The starting design was a nanobody set against a largely helical face of a DUF4476 domain-containing protein from a Bacteroidota bacterium. All structures here were modeled, and the effects on binding are estimates that no experiment has tested.

Target sequence: MRGAWMLLVMGSLWGQSCIVASMSEVEFNYFRMEVASQSIESSRIALLKAVLPEHCLSAAQLRDLLWTLDYESSRVEVLRFAADRVYNPATLHEILEPLFTTESGKREFERWWEKWQKSRSKK

Starting nanobody: EVQLVESGGGLVQPGGSLRLSCAASGVISNIYASGWFRQAPGKGREFVATHRRRGNVDRTNYADSVKGRFTISRDNAGNSVYLQMNSLRAEDTAVYYCLFVERRPVLFPRYIVYWGQGTQVTVSS

The two are predicted to dock like this:
């Protein structure tokens, strides 16, 4: 029981290790449409922050969800929240870069990328 | 018809504490998540905290600015969510909005977001 408890604690702290997307293509498209259907951006952000911690995403799926947000600041906010749910994080920079076209958006995205890469490597 | 009613806001000195409550007036058949956002003057709504229950496991997420100071909880018996706010700072001054996310059990997930009317929290000496 001691070893099983430690594994449960590690599993709980690590949560859902992301190896593959947790939604089918159909499930994901319905969820994306539900997010897009929210009439105000704070509702889109709230829905994403409520649901995404229970799921694993491809970088492309995260991109498509971020496209539902009107503001680049909202896109960065959700990116910071959800990036650890992406199972193939090496592709994130290339796939997400087009979402950030303003000077401030690009700067915040690159700042996030640098910090996030460091936190993942711990080196 | 579901309405969310916040309470517990008010004026408090820096370092003080407040406990916000939010109750749904109707029945939300499948509460997927509950949480709190806040809006300071001249700013957009900012995420504060969410709470989800999956089976016997409670999951919480906090904005970095409130981690360690704020605690979200939910009433096991009803449609109420709470925010315990400790070590309050001037930058915590905002209107606090509660929310509930309902998940409808259909072929694919459908989500409805309910917002409260807001309660003012003012941290001032």
């Amino acid at each position: 029981m001691r070893g099983a408890w430690m594994l449960l604690v590690m599993g709980s702290l690590w949560g859902q290790s992301c190896i593959v997307a947790s939604m089918s293509e159909v499930e994901f498209n319905y969820f994306r449409m539900e997010v897009a259907s929210q009439s105000i951006e704070s509702s889109r952000i709230a829905l994403l922050k409520a649901v995404l911690p229970e799921h694993c995403l491809s970088a492309a799926q995260l991109r498509d969800l971020l496209w539902t947000l009107d503001y680049e600041s909202s896109r960065v906010e959700v990116l910071r929240f959800a990036a650890d749910r992406v199972y193939n994080p090496a592709t994130l920079h290339e796939i997400l870069e087009p979402l950030f076209t303003t000077e401030s958006g690009k700067r915040e995205f690159e700042r996030w990328w640098e910090k996030w890469q460091k936190s993942r490597s711990k080196k | 018809e579901v309405q969310l009613v916040e309470s517990g806001g008010g004026l408090v000195q820096p370092g003080g504490s407040l406990r916000l409550s939010c109750a749904a007036s109707g029945v939300i058949s499948n509460i997927y998540a509950s949480g709190w956002f806040r809006q300071a003057p001249g700013k957009g709504r900012e995420f504060v905290a969410t709470h989800r229950r999956r089976g016997n496991v409670d999951r919480t997420n906090y904005a970095d600015s409130v981690k360690g100071r704020f605690t979200i909880s939910r009433d096991n018996a009803g449609n109420s969510v709470y925010l315990q706010m400790n070590s309050l700072r001037a930058e915590d001054t905002a209107v606090y909005y509660c929310l509930f996310v309902e998940r409808r059990p259909v072929l694919f997930p459908r989500y409805i977001v309910y917002w409260g009317q807001g309660t003012q929290v003012t941290v001032s000496s």

Numbering runs sequentially along each chain, without an antibody scheme. The nanobody's framework residues Phe37, Arg45, Phe47, Asn61 and Trp115 covered target Ser42, Ser43, Ile45, Ala46, Lys49 and Phe81. In CDR1, Tyr32 met target Val51, while Arg52 and Arg54 of CDR2 formed salt bridges with target Glu54. CDR3 reached from target Val26 to Val51 through Phe108, Arg110 and Tyr111.

The first candidate, p.Leu99Ile, changed a CDR3 leucine that grazed target Ala46. Basically, it left predicted binding where it was. Isoleucine made equally light contact, and a new salt bridge between binder Arg59 and target Glu54 brought no evident benefit.

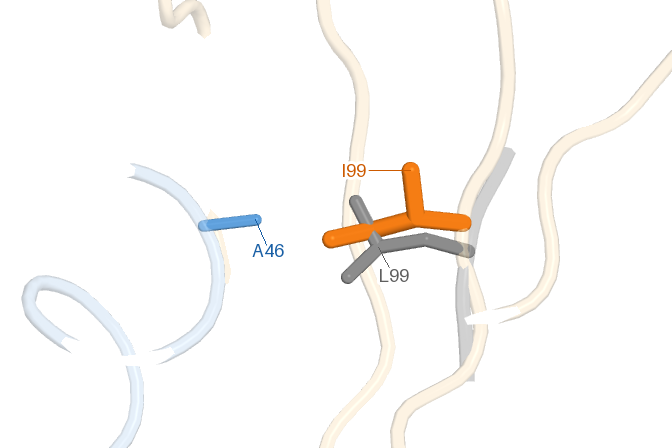
The edit p.Leu99Ile beside target Ala46, with the old side chain gray, the new one orange and target residues blue. Dashes in these pictures mark polar contacts in a single prediction; only those that persist from model to model count as bonds in the text.

The edit p.Asn56Gly removed a CDR2 side chain with no lasting target contact. It seemed not to matter for predicted binding. Glycine also stayed clear of the target, and the Arg59 bridge appeared again. The starting design stayed in place.

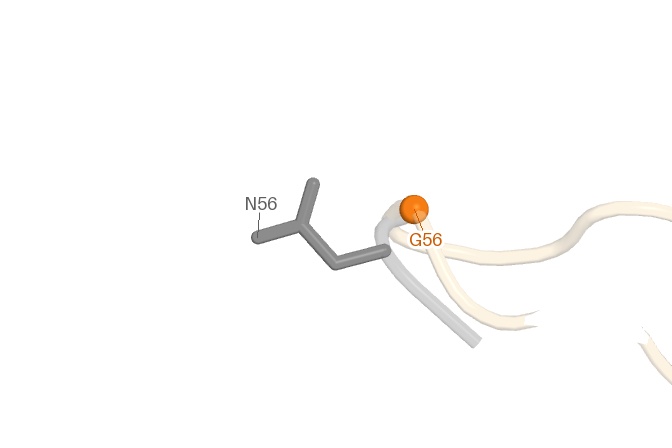
The edit p.Asn56Gly, with no target residue near enough to draw.

In CDR3, p.Val101Ile lengthened a valine that only brushed target Leu47 and Ala50. Predicted affinity was much higher, and this became the best design so far. Isoleucine settled against Leu47, its extra carbon probably filling a hydrophobic gap. Binder Val113 now met target Ser43 and the Tyr111 backbone hydrogen-bonded to Glu34, although Phe108 left Glu27. The Arg59 bridge also formed, but had already appeared without helping.

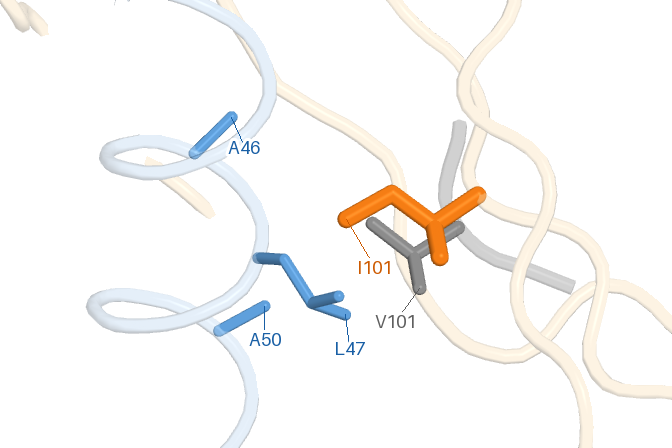
The edit p.Val101Ile with target Ala46, Leu47 and Ala50.

Next came p.Thr50Trp/p.Tyr111Lys. In CDR2, Thr50 had skimmed target Lys49; in CDR3, Tyr111 had lain against Phe31, Glu34, Leu47 and Val51, with backbone hydrogen bonds to Glu34 and Gln38. Together the edits pushed predicted binding downward and were dropped. The pose shifted, with tryptophan covering Ala46, Lys49 and Ala50. Lysine lost Phe31 and paired with Glu34, which binder Arg110 released. Either the added bulk or the lost ring could have been responsible.

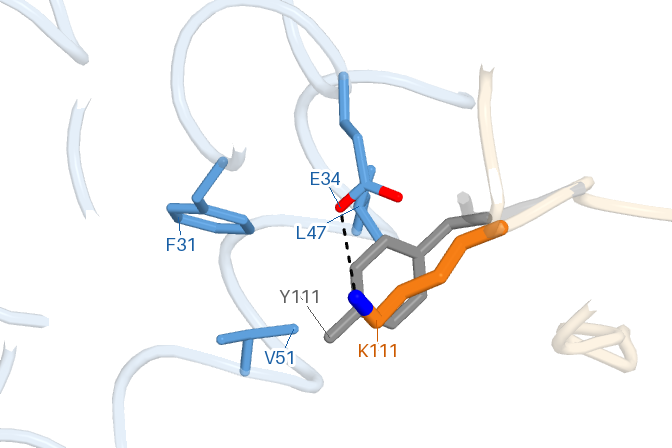
The edit p.Tyr111Lys with target Phe31, Glu34, Leu47 and Val51.

The candidate p.Arg54Ile replaced a CDR2 arginine that formed a salt bridge with target Glu54. It seemed to help modeled binding and was carried forward. Isoleucine rested against the same glutamate. Exposed salt bridges often yield little because water competes for both charges, so a less flexible nonpolar contact may have served better.

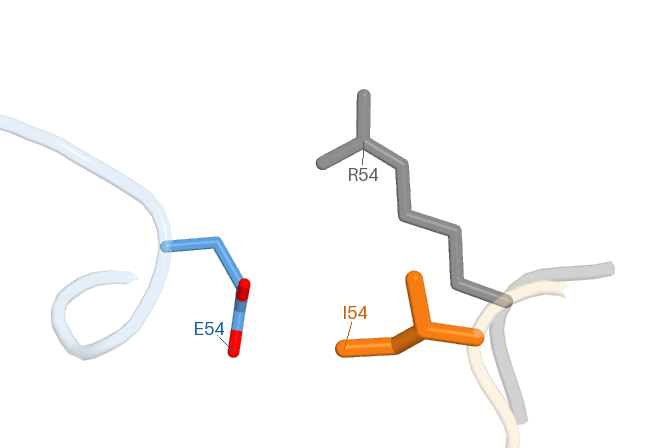
The edit p.Arg54Ile beside target Glu54.

With p.Val113Ile, a CDR3 valine lying against target Ser43 grew by one carbon. Predicted affinity was similar to that of the best design so far, and the edit was set aside. Isoleucine kept the Ser43 contact and found no new partner.

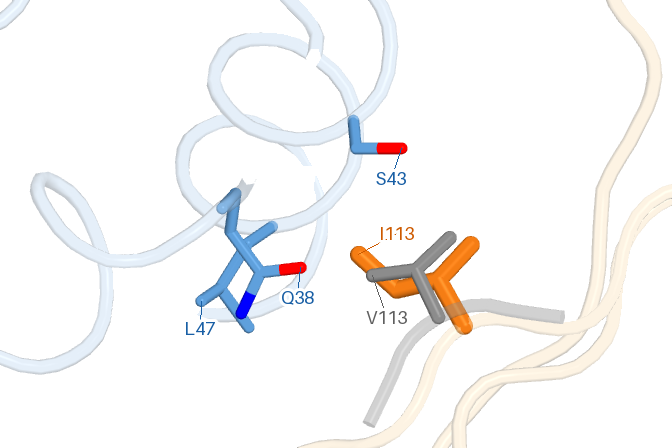
The edit p.Val113Ile with target Gln38, Ser43 and Leu47.

The edit p.Arg110Val replaced the CDR3 arginine that leaned on target Glu34 and paired with its charge. It drove predicted binding sharply downward. Valine still touched Glu34, but the salt bridge went, as did the Tyr111 backbone bond to target Gln38. The lost charge may have mattered, or the branched side chain may have constrained the loop.

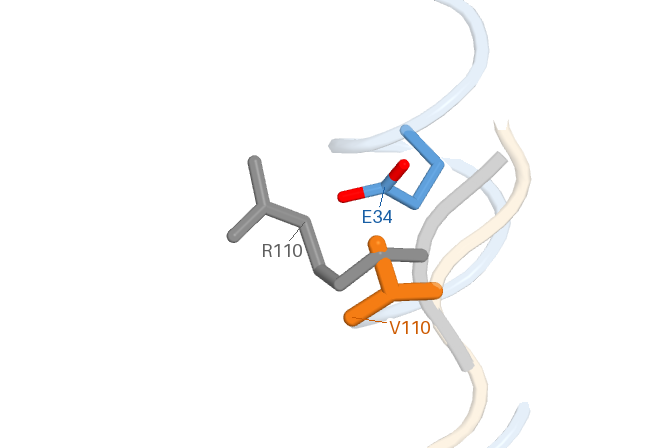
The edit p.Arg110Val beside target Glu34.

In p.Val113Ala, the valine against target Ser43 was shortened. This appeared to hurt binding badly in the model. Alanine only grazed Gln38 and Ser43, suggesting that this position needed enough bulk to reach the target.

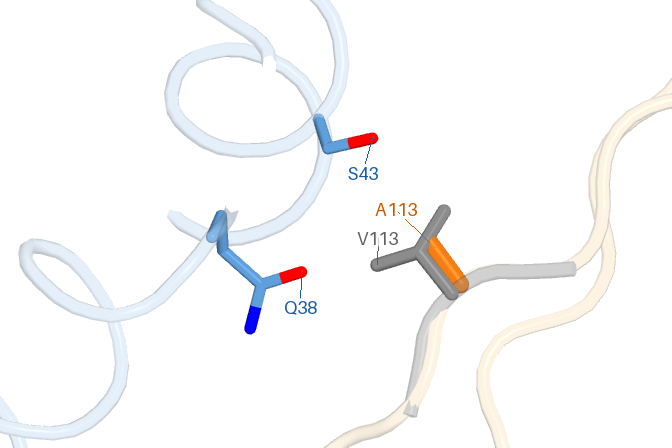
The edit p.Val113Ala with target Gln38 and Ser43.

The candidate p.Arg110Asn/p.Val113Gln put polar amides at the CDR3 positions touching target Glu34 and Ser43. Predicted affinity was much lower. No reliable binding arrangement emerged, so the contacts could not explain the result or divide it between the edits.

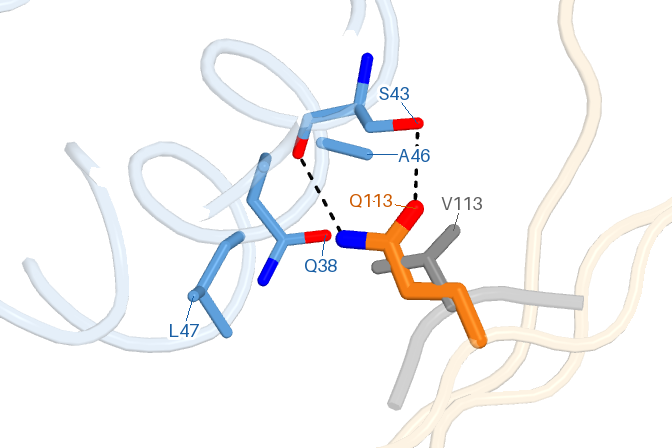
The edit p.Val113Gln with target Gln38, Ser43, Ala46 and Leu47.

The pair p.Tyr32Ser/p.Ile101Phe removed the CDR1 ring lying on target Ala50 and Val51 and enlarged the CDR3 residue on Leu47. It sent predicted binding steeply downward. Serine made no lasting contact, while phenylalanine spread over Ala46, Leu47 and Ala50. Binder Phe108 moved from target Val26 to Met33, and Tyr111 lost its backbone bond to Glu34. Lost packing and crowding were both plausible causes.

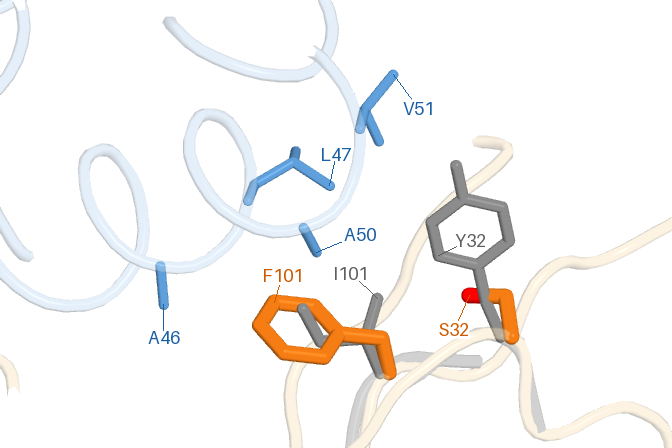
The edits p.Tyr32Ser/p.Ile101Phe with target Ala46, Leu47, Ala50 and Val51.

The edit p.Arg110Gly removed the whole side chain that paired with target Glu34. It seemed to make little difference to predicted binding and was not kept. Glycine hydrogen-bonded to Glu34 through its backbone. Binder Phe108 traded target Val26 and Tyr30 for Met33 and Glu34, Tyr111 left Phe31, and Leu99 closed on Ala46. The salt bridge was therefore dispensable, perhaps because glycine allowed a compensating rearrangement that valine did not.

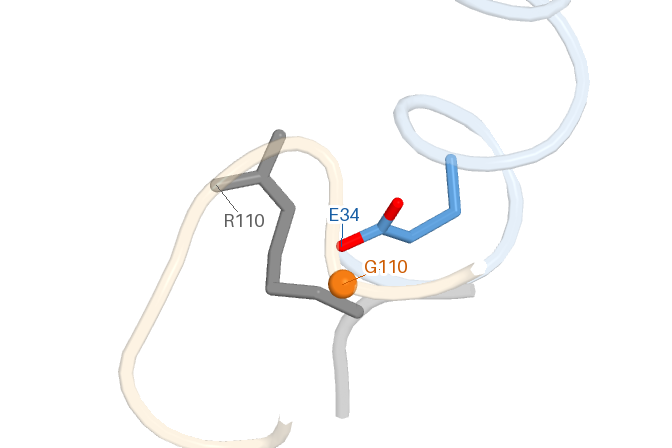
The edit p.Arg110Gly beside target Glu34.

In p.Tyr111His, a smaller, more polar ring replaced the tyrosine touching target Phe31, Glu34, Leu47 and Val51. Predicted affinity was lower. Histidine hydrogen-bonded to Glu34 and kept Leu47, but lost Phe31, Val51 and the backbone bond to Gln38. Binder Arg110 also lost its salt bridge. As with lysine, an added polar interaction apparently could not replace broad aromatic packing.

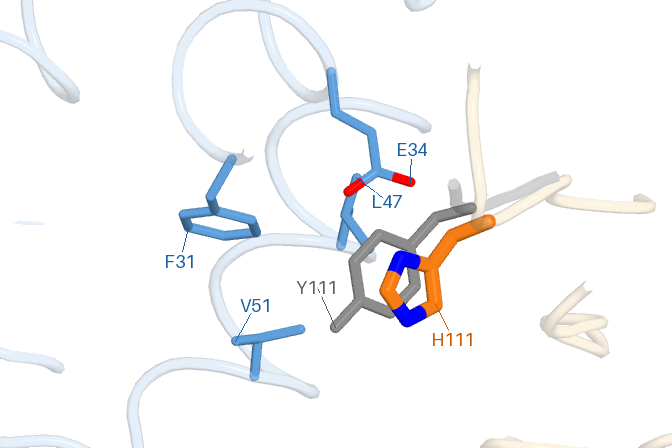
The edit p.Tyr111His with target Phe31, Glu34, Leu47 and Val51.

The candidate p.Phe108Asp put a charge in place of the CDR3 ring resting on target Val26 and Tyr30. It pushed predicted binding downward. Aspartate found no stable partner, and Tyr111 lost its backbone bond to Glu34. A short acid was probably ill suited to a hydrophobic patch flanked by glutamates.

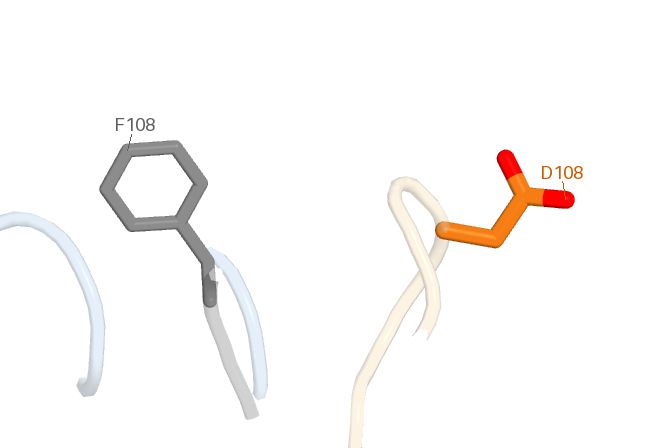
The edit p.Phe108Asp, with the old binder laid onto the new pose and no target residue near enough to draw.

The pair p.Tyr32Phe/p.Val113Ile removed the hydroxyl from the ring on target Ala50 and Val51 and lengthened the valine on Ser43. It seemed to help predicted binding, and both edits were carried forward. The contacts were unchanged and did not explain the gain. Since p.Val113Ile alone had been neutral, the benefit probably came from Phe32, better matched to nonpolar neighbors, or from the combination.

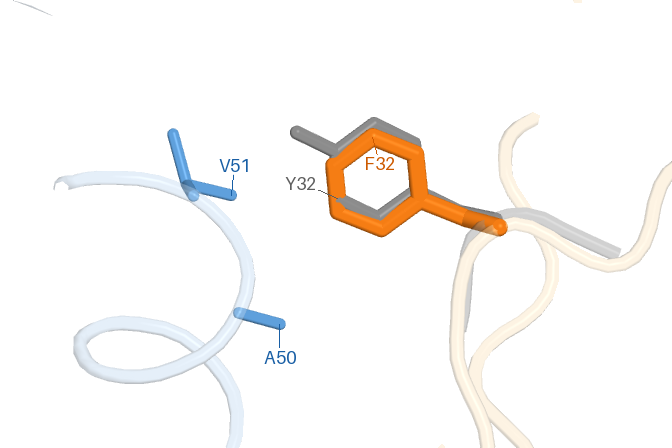
The edit p.Tyr32Phe with target Ala50 and Val51.

The edit p.Ile54Val trimmed the CDR2 isoleucine resting on target Glu54. Predicted affinity was similar, so isoleucine stayed. Valine made lighter contact, perhaps offset by a salt bridge from binder Arg52 to Glu54 and a hydrogen bond from Arg59 to target Ser12.

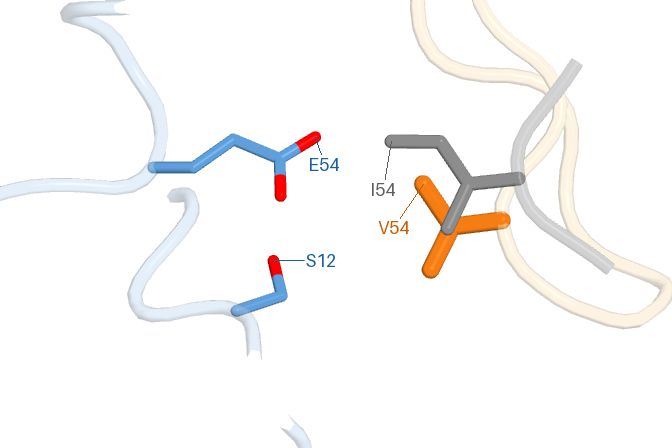
The edit p.Ile54Val with target Ser12 and Glu54.

In CDR1, p.Ala33Met enlarged an alanine that just reached target Ala50. It pushed predicted binding far downward. Methionine pressed against Ala50, but binder Ile101 lost its packing on Leu47 and Arg110 its packing on Glu34. The longer side chain may have wedged CDR3 away from the target.

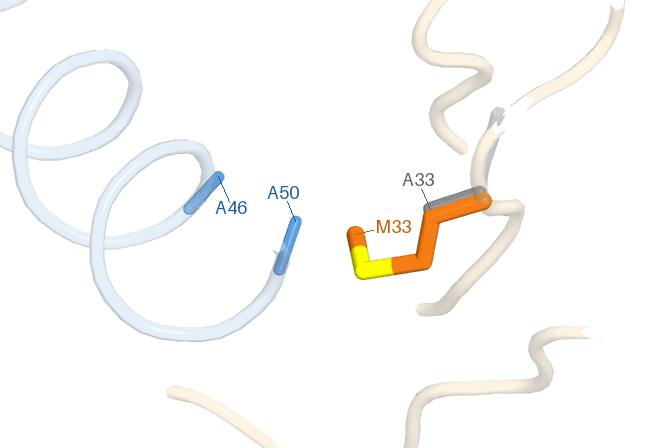
The edit p.Ala33Met with target Ala46 and Ala50.

The best design overall carried p.Tyr32Phe/p.Arg54Ile/p.Val101Ile/p.Val113Ile. It was predicted to bind far better than the start, with a confidently modeled interface.

Final nanobody: EVQLVESGGGLVQPGGSLRLSCAASGVISNIFASGWFRQAPGKGREFVATHRRIGNVDRTNYADSVKGRFTISRDNAGNSVYLQMNSLRAEDTAVYYCLFIERRPVLFPRYIIYWGQGTQVTVSS

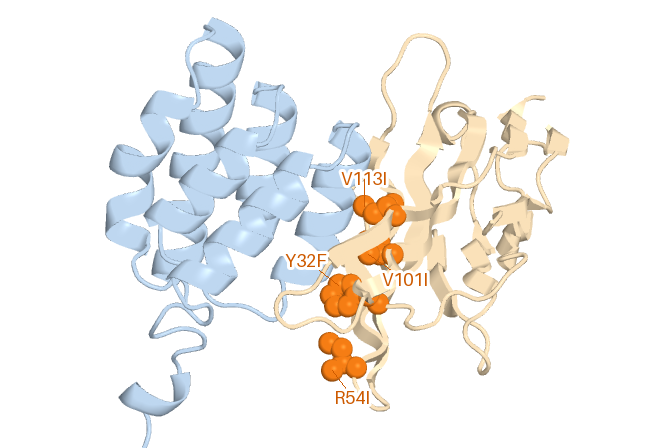
The final complex, with the target pale blue, the binder pale orange and the side chains that differ from the start as orange spheres.

For this target, the predictions favored closely fitted nonpolar side chains along the helix from Ser42 to Val51. On the binder, that meant isoleucine at 101 against Ala46 and Leu47, phenylalanine at 32 against Ala50 and Val51, and valine or isoleucine at 113 against Ser43. The unedited framework residues Phe37, Arg45, Phe47 and Trp115 covered the same helix. The models also favored aromatic rings at 108, for target Val26 and Tyr30, and at 111, for Glu34 and Leu47.

Charge pairing appeared more negotiable. Binder position 54 did better with a branched nonpolar residue than with arginine, while Arg59 paired with target Glu54, and position 110 accepted arginine or glycine beside Glu34. The predictions argued against valine at 110, alanine at 113, methionine at 33, aspartate at 108 and histidine at 111. The other unfavorable edits came only in pairs, leaving their individual effects unresolved.